Interviewer: What surface of the target does the binder cover?

Designer: A mostly helical face of a HEAT repeat domain-containing protein from Arachidicoccus, where aromatic and aliphatic side chains lie among charged ones, many of them acidic. A 63-residue minibinder lays two helices across it. Every structure and outcome here is a computed prediction, with no experimental measurement behind it.

Interviewer: The target sequence is: MDFSKAILGPVHLQKEAAERIATSAAQSQSAFGQLLALMSSQNVLCCKRAAWCFSLAAKLRPGWTINCQKDLVALLDRENPPDGLLRNTLRILRDSRLQPAFYDRLAYHCFNFVEDPKQAIAIRAFAMHILGQIGLALPDIRSEVKAIIDYYFTGQTHAGLVSSAKAVITLWNKADKQAYKQTDKQAKTANNK

The starting binder is: SRREAMLALYLRLRALRRFLRIVAENDGDAKETAEETAEVVEELEKIYEEALKKDDDDDDDDE

Structure prediction before any mutation:
Amino acid sequence: MDFSKAILGPVHLQKEAAERIATSAAQSQSAFGQLLALMSSQNVLCCKRAAWCFSLAAKLRPGWTINCQKDLVALLDRENPPDGLLRNTLRILRDSRLQPAFYDRLAYHCFNFVEDPKQAIAIRAFAMHILGQIGLALPDIRSEVKAIIDYYFTGQTHAGLVSSAKAVITLWNKADKQAYKQTDKQAKTANNK
Amino acid sequence: SRREAMLALYLRLRALRRFLRIVAENDGDAKETAEETAEVVEELEKIYEEALKKDDDDDDDDE
Repeated sequence: MDFSKAILGPVHLQKEAAERIATSAAQSQSAFGQLLALMSSQNVLCCKRAAWCFSLAAKLRPGWTINCQKDLVALLDRENPPDGLLRNTLRILRDSRLQPAFYDRLAYHCFNFVEDPKQAIAIRAFAMHILGQIGLALPDIRSEVKAIIDYYFTGQTHAGLVSSAKAVITLWNKADKQAYKQTDKQAKTANNK
Repeated sequence: SRREAMLALYLRLRALRRFLRIVAENDGDAKETAEETAEVVEELEKIYEEALKKDDDDDDDDE
């Protein structure tokens, strides 16, 4: 499939056409990579439509997104990205197993997204969940996420974003409780010797 | 490690920026200076981010 022609040809990209493009991209790593490359287009319509189609393709091939993570992280560096590009890139990253090599760059961007009251709620929520995953491996970032919530979230903060923040805190508390159980179990075993 | 030290530095810069904005909100005499200083700290945070991007590119070139 010529992905550029399929994406830019119609006046409106319908859901059914986006699903056909995604299915075609999911047929091979080469096709998957070609669609991903269009997300980097400087043509605003191209990168937005490619991001939507690629998010659908990524759901069909979730194991392939690990190999795309460098390119997805690089898209976060784009100045003034269209909302559709940013939202879909973050959705894919939220649903991905994050590589440790990208933790610091992802945390930088996601702190800034979560704290920005002018940013779209979906983008802030996706960023919160990405920070949730990173905080399991890098506990040092947890206090900053909590400080962002304490300073930037008010009684007017959207309920969906508040729910995402609560889910992240619960995730970290659960991880700490499991670590405490393992330490207590080990201490009891040592005492019986 | 260098990575752990740079992350710690970045987190301290973020905390400083937030503190300066709290000062600006609560002390009208200090407001302009605190806001201007917070903007400088934000620029230091961007320097940190640029360093992260450069390290990733250099690692790829070495392989």

So residues numbered up to 63 in our discussion are the binder's, and higher numbers are the target's. What does R17Y+L52I do?

Designer: In the first helix, R17 forms a salt bridge with target E115; in the second, L52 rests against D104 and R105. Predicted affinity decreases sharply. Y17 finds no lasting partner, while I52 keeps leucine's neighbours and adds Y108. The lost charge pair is the likelier cause, though the mutations are not separated.

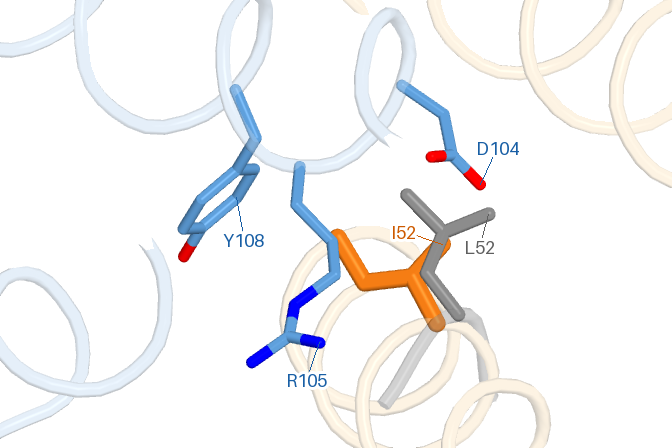
L52I beside target D104, R105 and Y108, with the old side chain gray, the new one orange and target residues blue. Throughout, dashed lines are the polar contacts of just the one model drawn; some don't hold up in repeat predictions, and the text doesn't count them.

Interviewer: What about I22M+E49R on the starting design?

Designer: I22, in the first helix, touches Y151. E49, in the second, lies against Y108 and near the similarly charged D77. Predicted affinity is essentially unchanged, so the start remains the running best. R49 makes a salt bridge with D77 and hydrogen-bonds to its backbone, but M22 only grazes Y151. A gain and a loss may cancel.

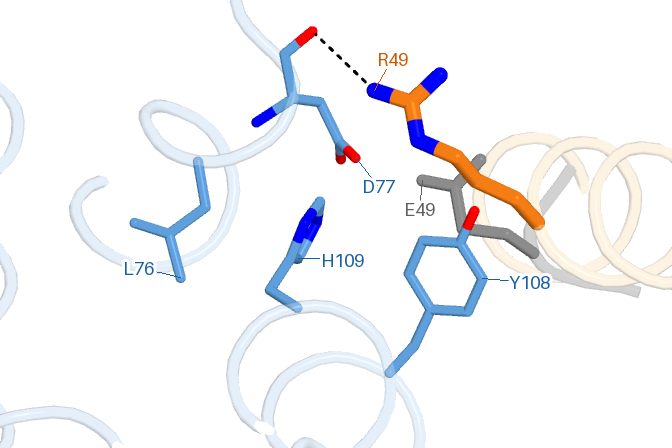
E49R with target L76, D77, Y108 and H109.

Interviewer: And R14E+K53H?

Designer: R14, midway along the first helix, lies against F111 and E144, hydrogen-bonds to N112, and forms salt bridges with E115 and E144. K53, in the second helix, touches D77. This is a far poorer predicted binder, and it cannot be placed reliably on the target. Putting an acid between glutamates plausibly turns attraction into repulsion.

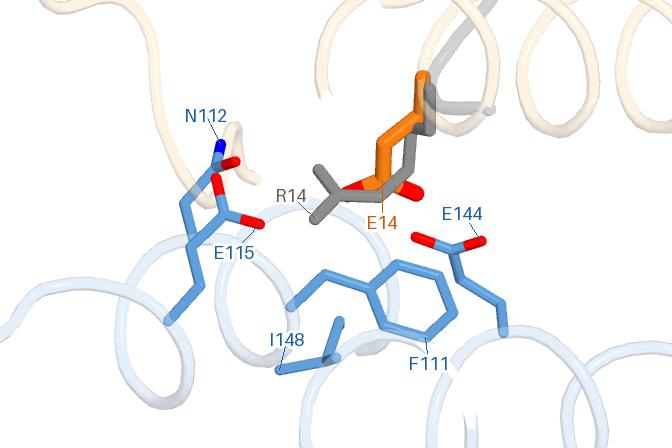
R14E, overlaid on the earlier design's pose, with target F111, N112, E115, E144 and I148.

Interviewer: How does E49H+K53V fare?

Designer: It replaces the glutamate beside D77 and Y108, and the lysine touching D77. Predicted affinity increases, and this becomes the running best. H49 hydrogen-bonds to D77 and H109 while keeping Y108; V53 just brushes D77 and R105. Relieving repulsion with a side chain that fits the site may help, but neither mutation can take sole credit.

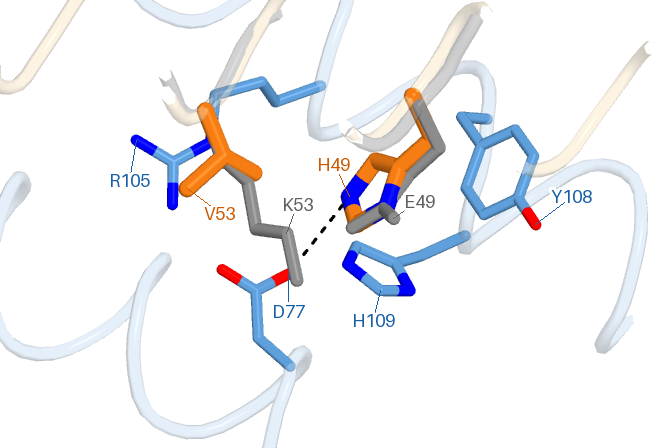
E49H+K53V with target D77, R105, Y108 and H109.

Interviewer: With those carried forward, what does H49Y+L52E do?

Designer: H49 has the contacts just described, and L52 leans on D104 and R105. The predicted effect is neutral, so neither mutation is kept. Y49 hydrogen-bonds to D77, R105 and H109 and still touches Y108, whereas E52 has no stable contact. The tyrosine's wider reach may offset losing the leucine.

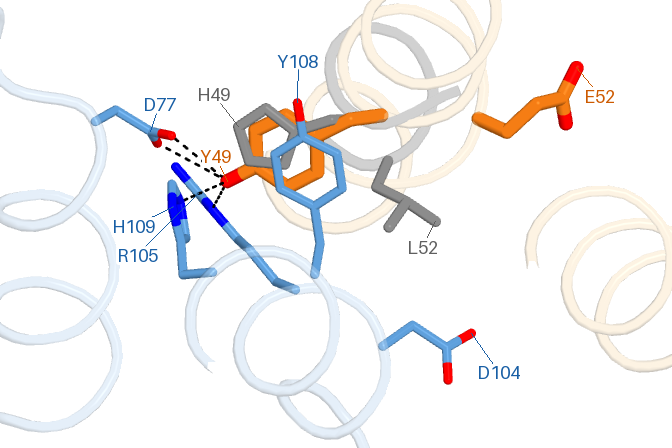
H49Y+L52E with target D77, D104, R105, Y108 and H109.

Interviewer: What happens with Y10I+L11P?

Designer: Both sit in the first helix, Y10 against Y108 and F111, L11 against F111 and E144. The predicted effect is strongly negative, and no trustworthy bound arrangement emerges. Proline lacks the backbone hydrogen a helix needs, so it probably distorts this segment. Losing the aromatic ring could add to the cost.

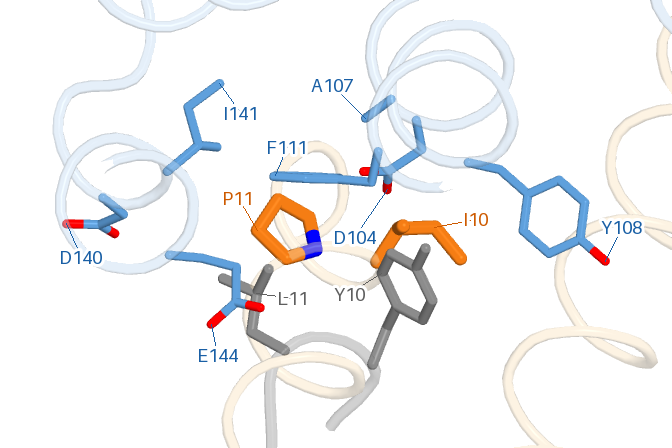
Y10I+L11P amid target residues including Y108, F111 and E144.

Interviewer: And R3H+R14Q?

Designer: R3, at the start of the first helix, pairs with D104 and hydrogen-bonds to the backbone of P100. R14 engages F111, N112, E115 and E144. Predicted affinity decreases greatly. H3 hydrogen-bonds to D104, and Q14 retains only F111. Both positions lose their salt bridges, which probably matters on so acidic a surface.

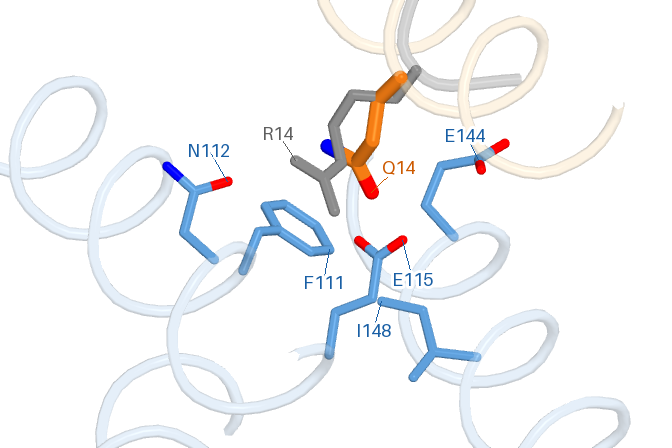
R14Q with target F111, N112, E115, E144 and I148.

Interviewer: What about H49N+L52H?

Designer: H49 links D77, H109 and Y108, while L52 covers D104 and R105. The variant is a much poorer predicted binder. N49 keeps D77 and Y108 but loses H109; H52 keeps leucine's neighbours and adds a hydrogen bond to D104. These modest contact changes do not explain so large a drop.

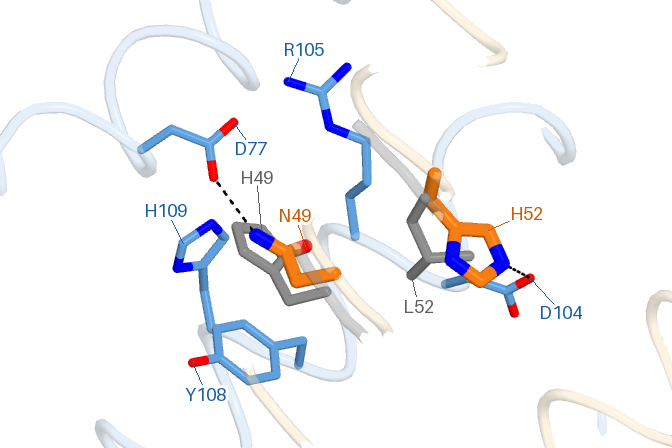
H49N+L52H with target D77, D104, R105, Y108 and H109.

Interviewer: How does R14M+D56S compare?

Designer: R14 bridges E115 and E144 and bonds to N112. D56, in the second helix, pairs with R105 and has a backbone hydrogen bond to K70. There is a large decrease in predicted affinity. M14 still lies against F111 and E144, and S56 hydrogen-bonds to R105, but neither is charged. Contact alone seems unable to replace the salt bridges.

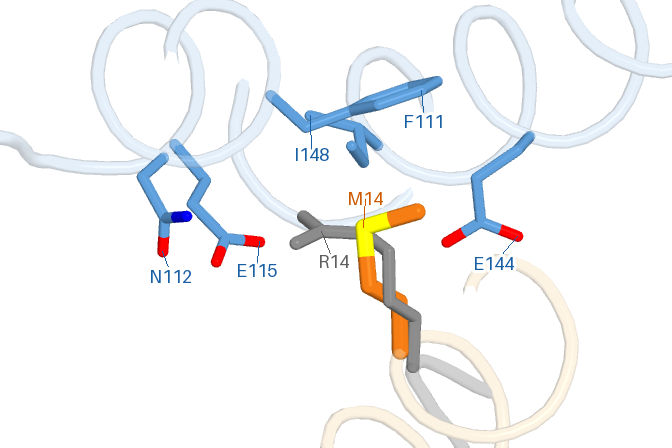
R14M with target F111, N112, E115, E144 and I148.

Interviewer: What does R3V+L7V do?

Designer: R3 engages D104 and P100, and L7, a helical turn along, touches I141. The predicted effect is negative. Yet V3 meets A101, Y103 and D104, and V7 meets Y103, D104, L138 and I141. Touching more residues need not help: the lost arginine interactions, or valine's weak preference for helices, may outweigh it.

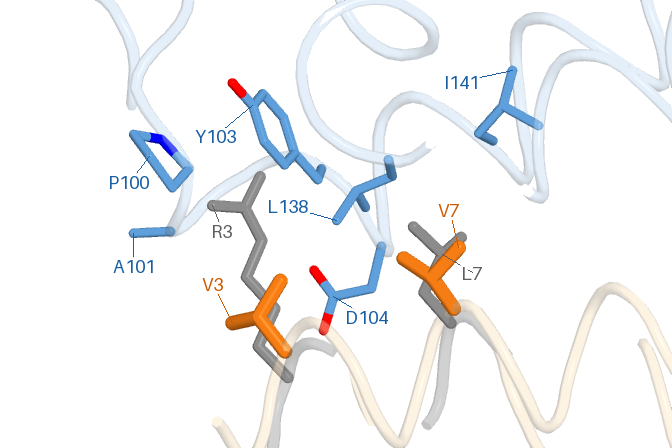
R3V+L7V, with the old binder overlaid on the new pose, near target P100, A101, Y103, D104, L138 and I141.

Interviewer: And R17N+R21I?

Designer: R17 pairs with E115, while R21, further along the first helix, only skims Y151 and Y152. This gives a poorer predicted binder. N17 has no persistent contact, and I21 stays as peripheral as the arginine. As with R17Y, losing the bridge to E115 is a plausible cause.

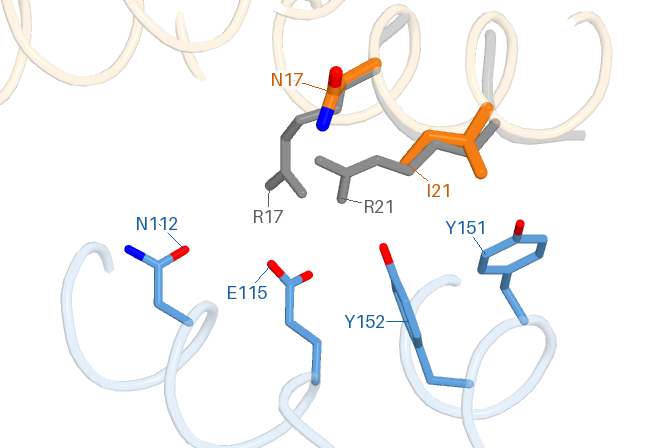
R17N+R21I with target N112, E115, Y151 and Y152.

Interviewer: What happens with R14V+L52M?

Designer: R14 spans F111, N112 and the nearby glutamates, and L52 sits against D104 and R105. Predicted affinity decreases steeply. The modelled placement is too uncertain to read contacts from, but a short, uncharged valine is unlikely to reproduce arginine's reach or bonding. The methionine's share is unknown.

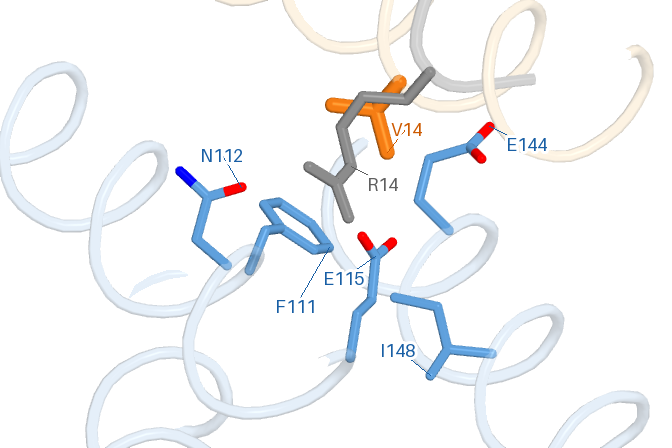
R14V with target F111, N112, E115, E144 and I148.

Interviewer: How about H49L+V53I?

Designer: H49 hydrogen-bonds to D77 and H109 beside Y108, and V53 hardly reaches D77 and R105. Predicted affinity holds about level, and the running best stays. L49 nestles against Y108 and H109, I53 makes fuller contact with D77 and R105, and binder Y48 regains Y108. Close packing may substitute for the histidine's hydrogen bonds.

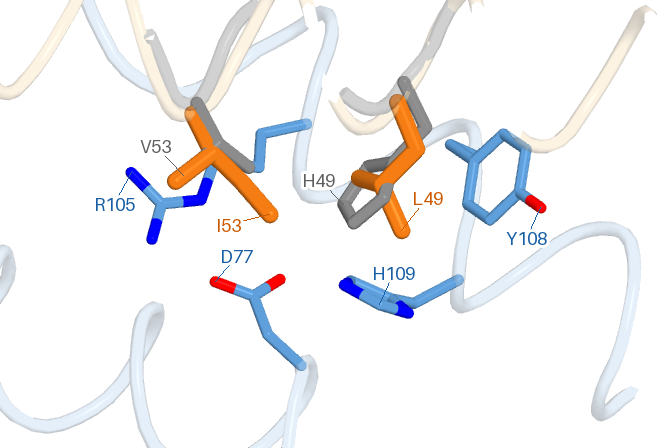
H49L+V53I with target D77, R105, Y108 and H109.

Interviewer: And R14M+R21Q?

Designer: R14 has its network around E115 and E144, whereas R21 makes only glancing contact with Y151 and Y152. The predicted effect is heavily negative, with no dependable placement of the binder. R14M fares badly alongside different partner mutations, which points toward the loss of R14 as the common cause.

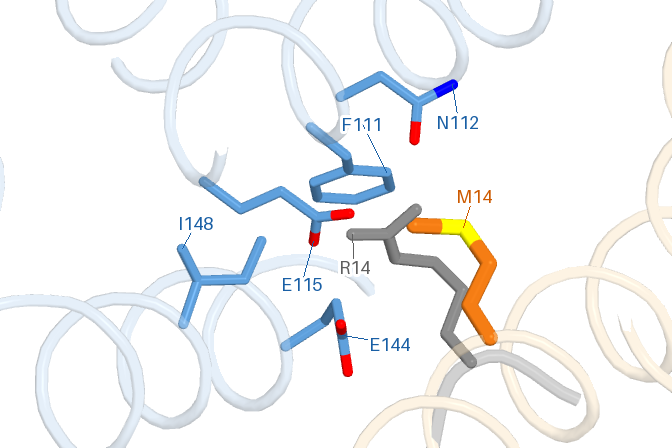
R14M, overlaid on the earlier design's pose, with target F111, N112, E115, E144 and I148.

Interviewer: What does A5R+L7F do?

Designer: Both are early in the first helix, where A5 has no regular target partner and L7 touches I141. The variant is a better predicted binder and becomes the running best. F7 keeps I141 and reaches D104 and A107, while R5 stays out of contact. Binder R18 also gains A147. The larger ring probably fills this patch more fully, though an indirect contribution from A5R cannot be excluded.

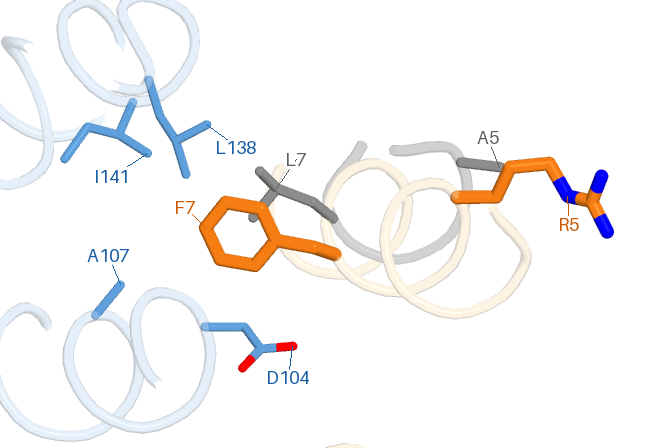
A5R+L7F with target D104, A107, L138 and I141.

Interviewer: Which design is best overall?

Designer: The one carrying A5R+L7F+E49H+K53V, a far better predicted binder than the start, with a confidently modelled interface. Its sequence is: SRRERMFALYLRLRALRRFLRIVAENDGDAKETAEETAEVVEELEKIYHEALVKDDDDDDDDE

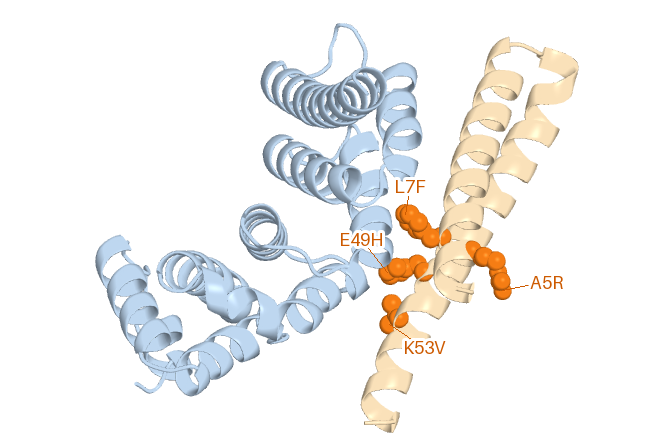
The whole final complex, with the target pale blue, the binder pale orange and side chains that differ from the start as orange spheres.

Interviewer: What does this target want from a binder?

Designer: The predictions favor a first helix combining bulky, largely nonpolar side chains with arginines. F7, Y10 and L11 cover target A107, Y108, F111 and I141. R14 reaches N112, E115 and E144, and every variant replacing it is a far poorer predicted binder. R3, R17 and R18 add salt bridges to D104, E115 and E144 respectively, while I22 and E25 meet Y151.

On the second helix, they favor histidine at 49, beside D77, Y108 and H109, with tyrosine or leucine comparable in the combinations tried. L52 rests against D104 and R105, and the acidic D56 and D60 pair with R105 and K70.

Because the mutations come in pairs, individual roles remain inferences. Still, the predictions argue against removing the arginines that face target acids, putting proline in the first helix, combining asparagine at 49 with histidine at 52, or trading salt bridges for a longer list of neighbours.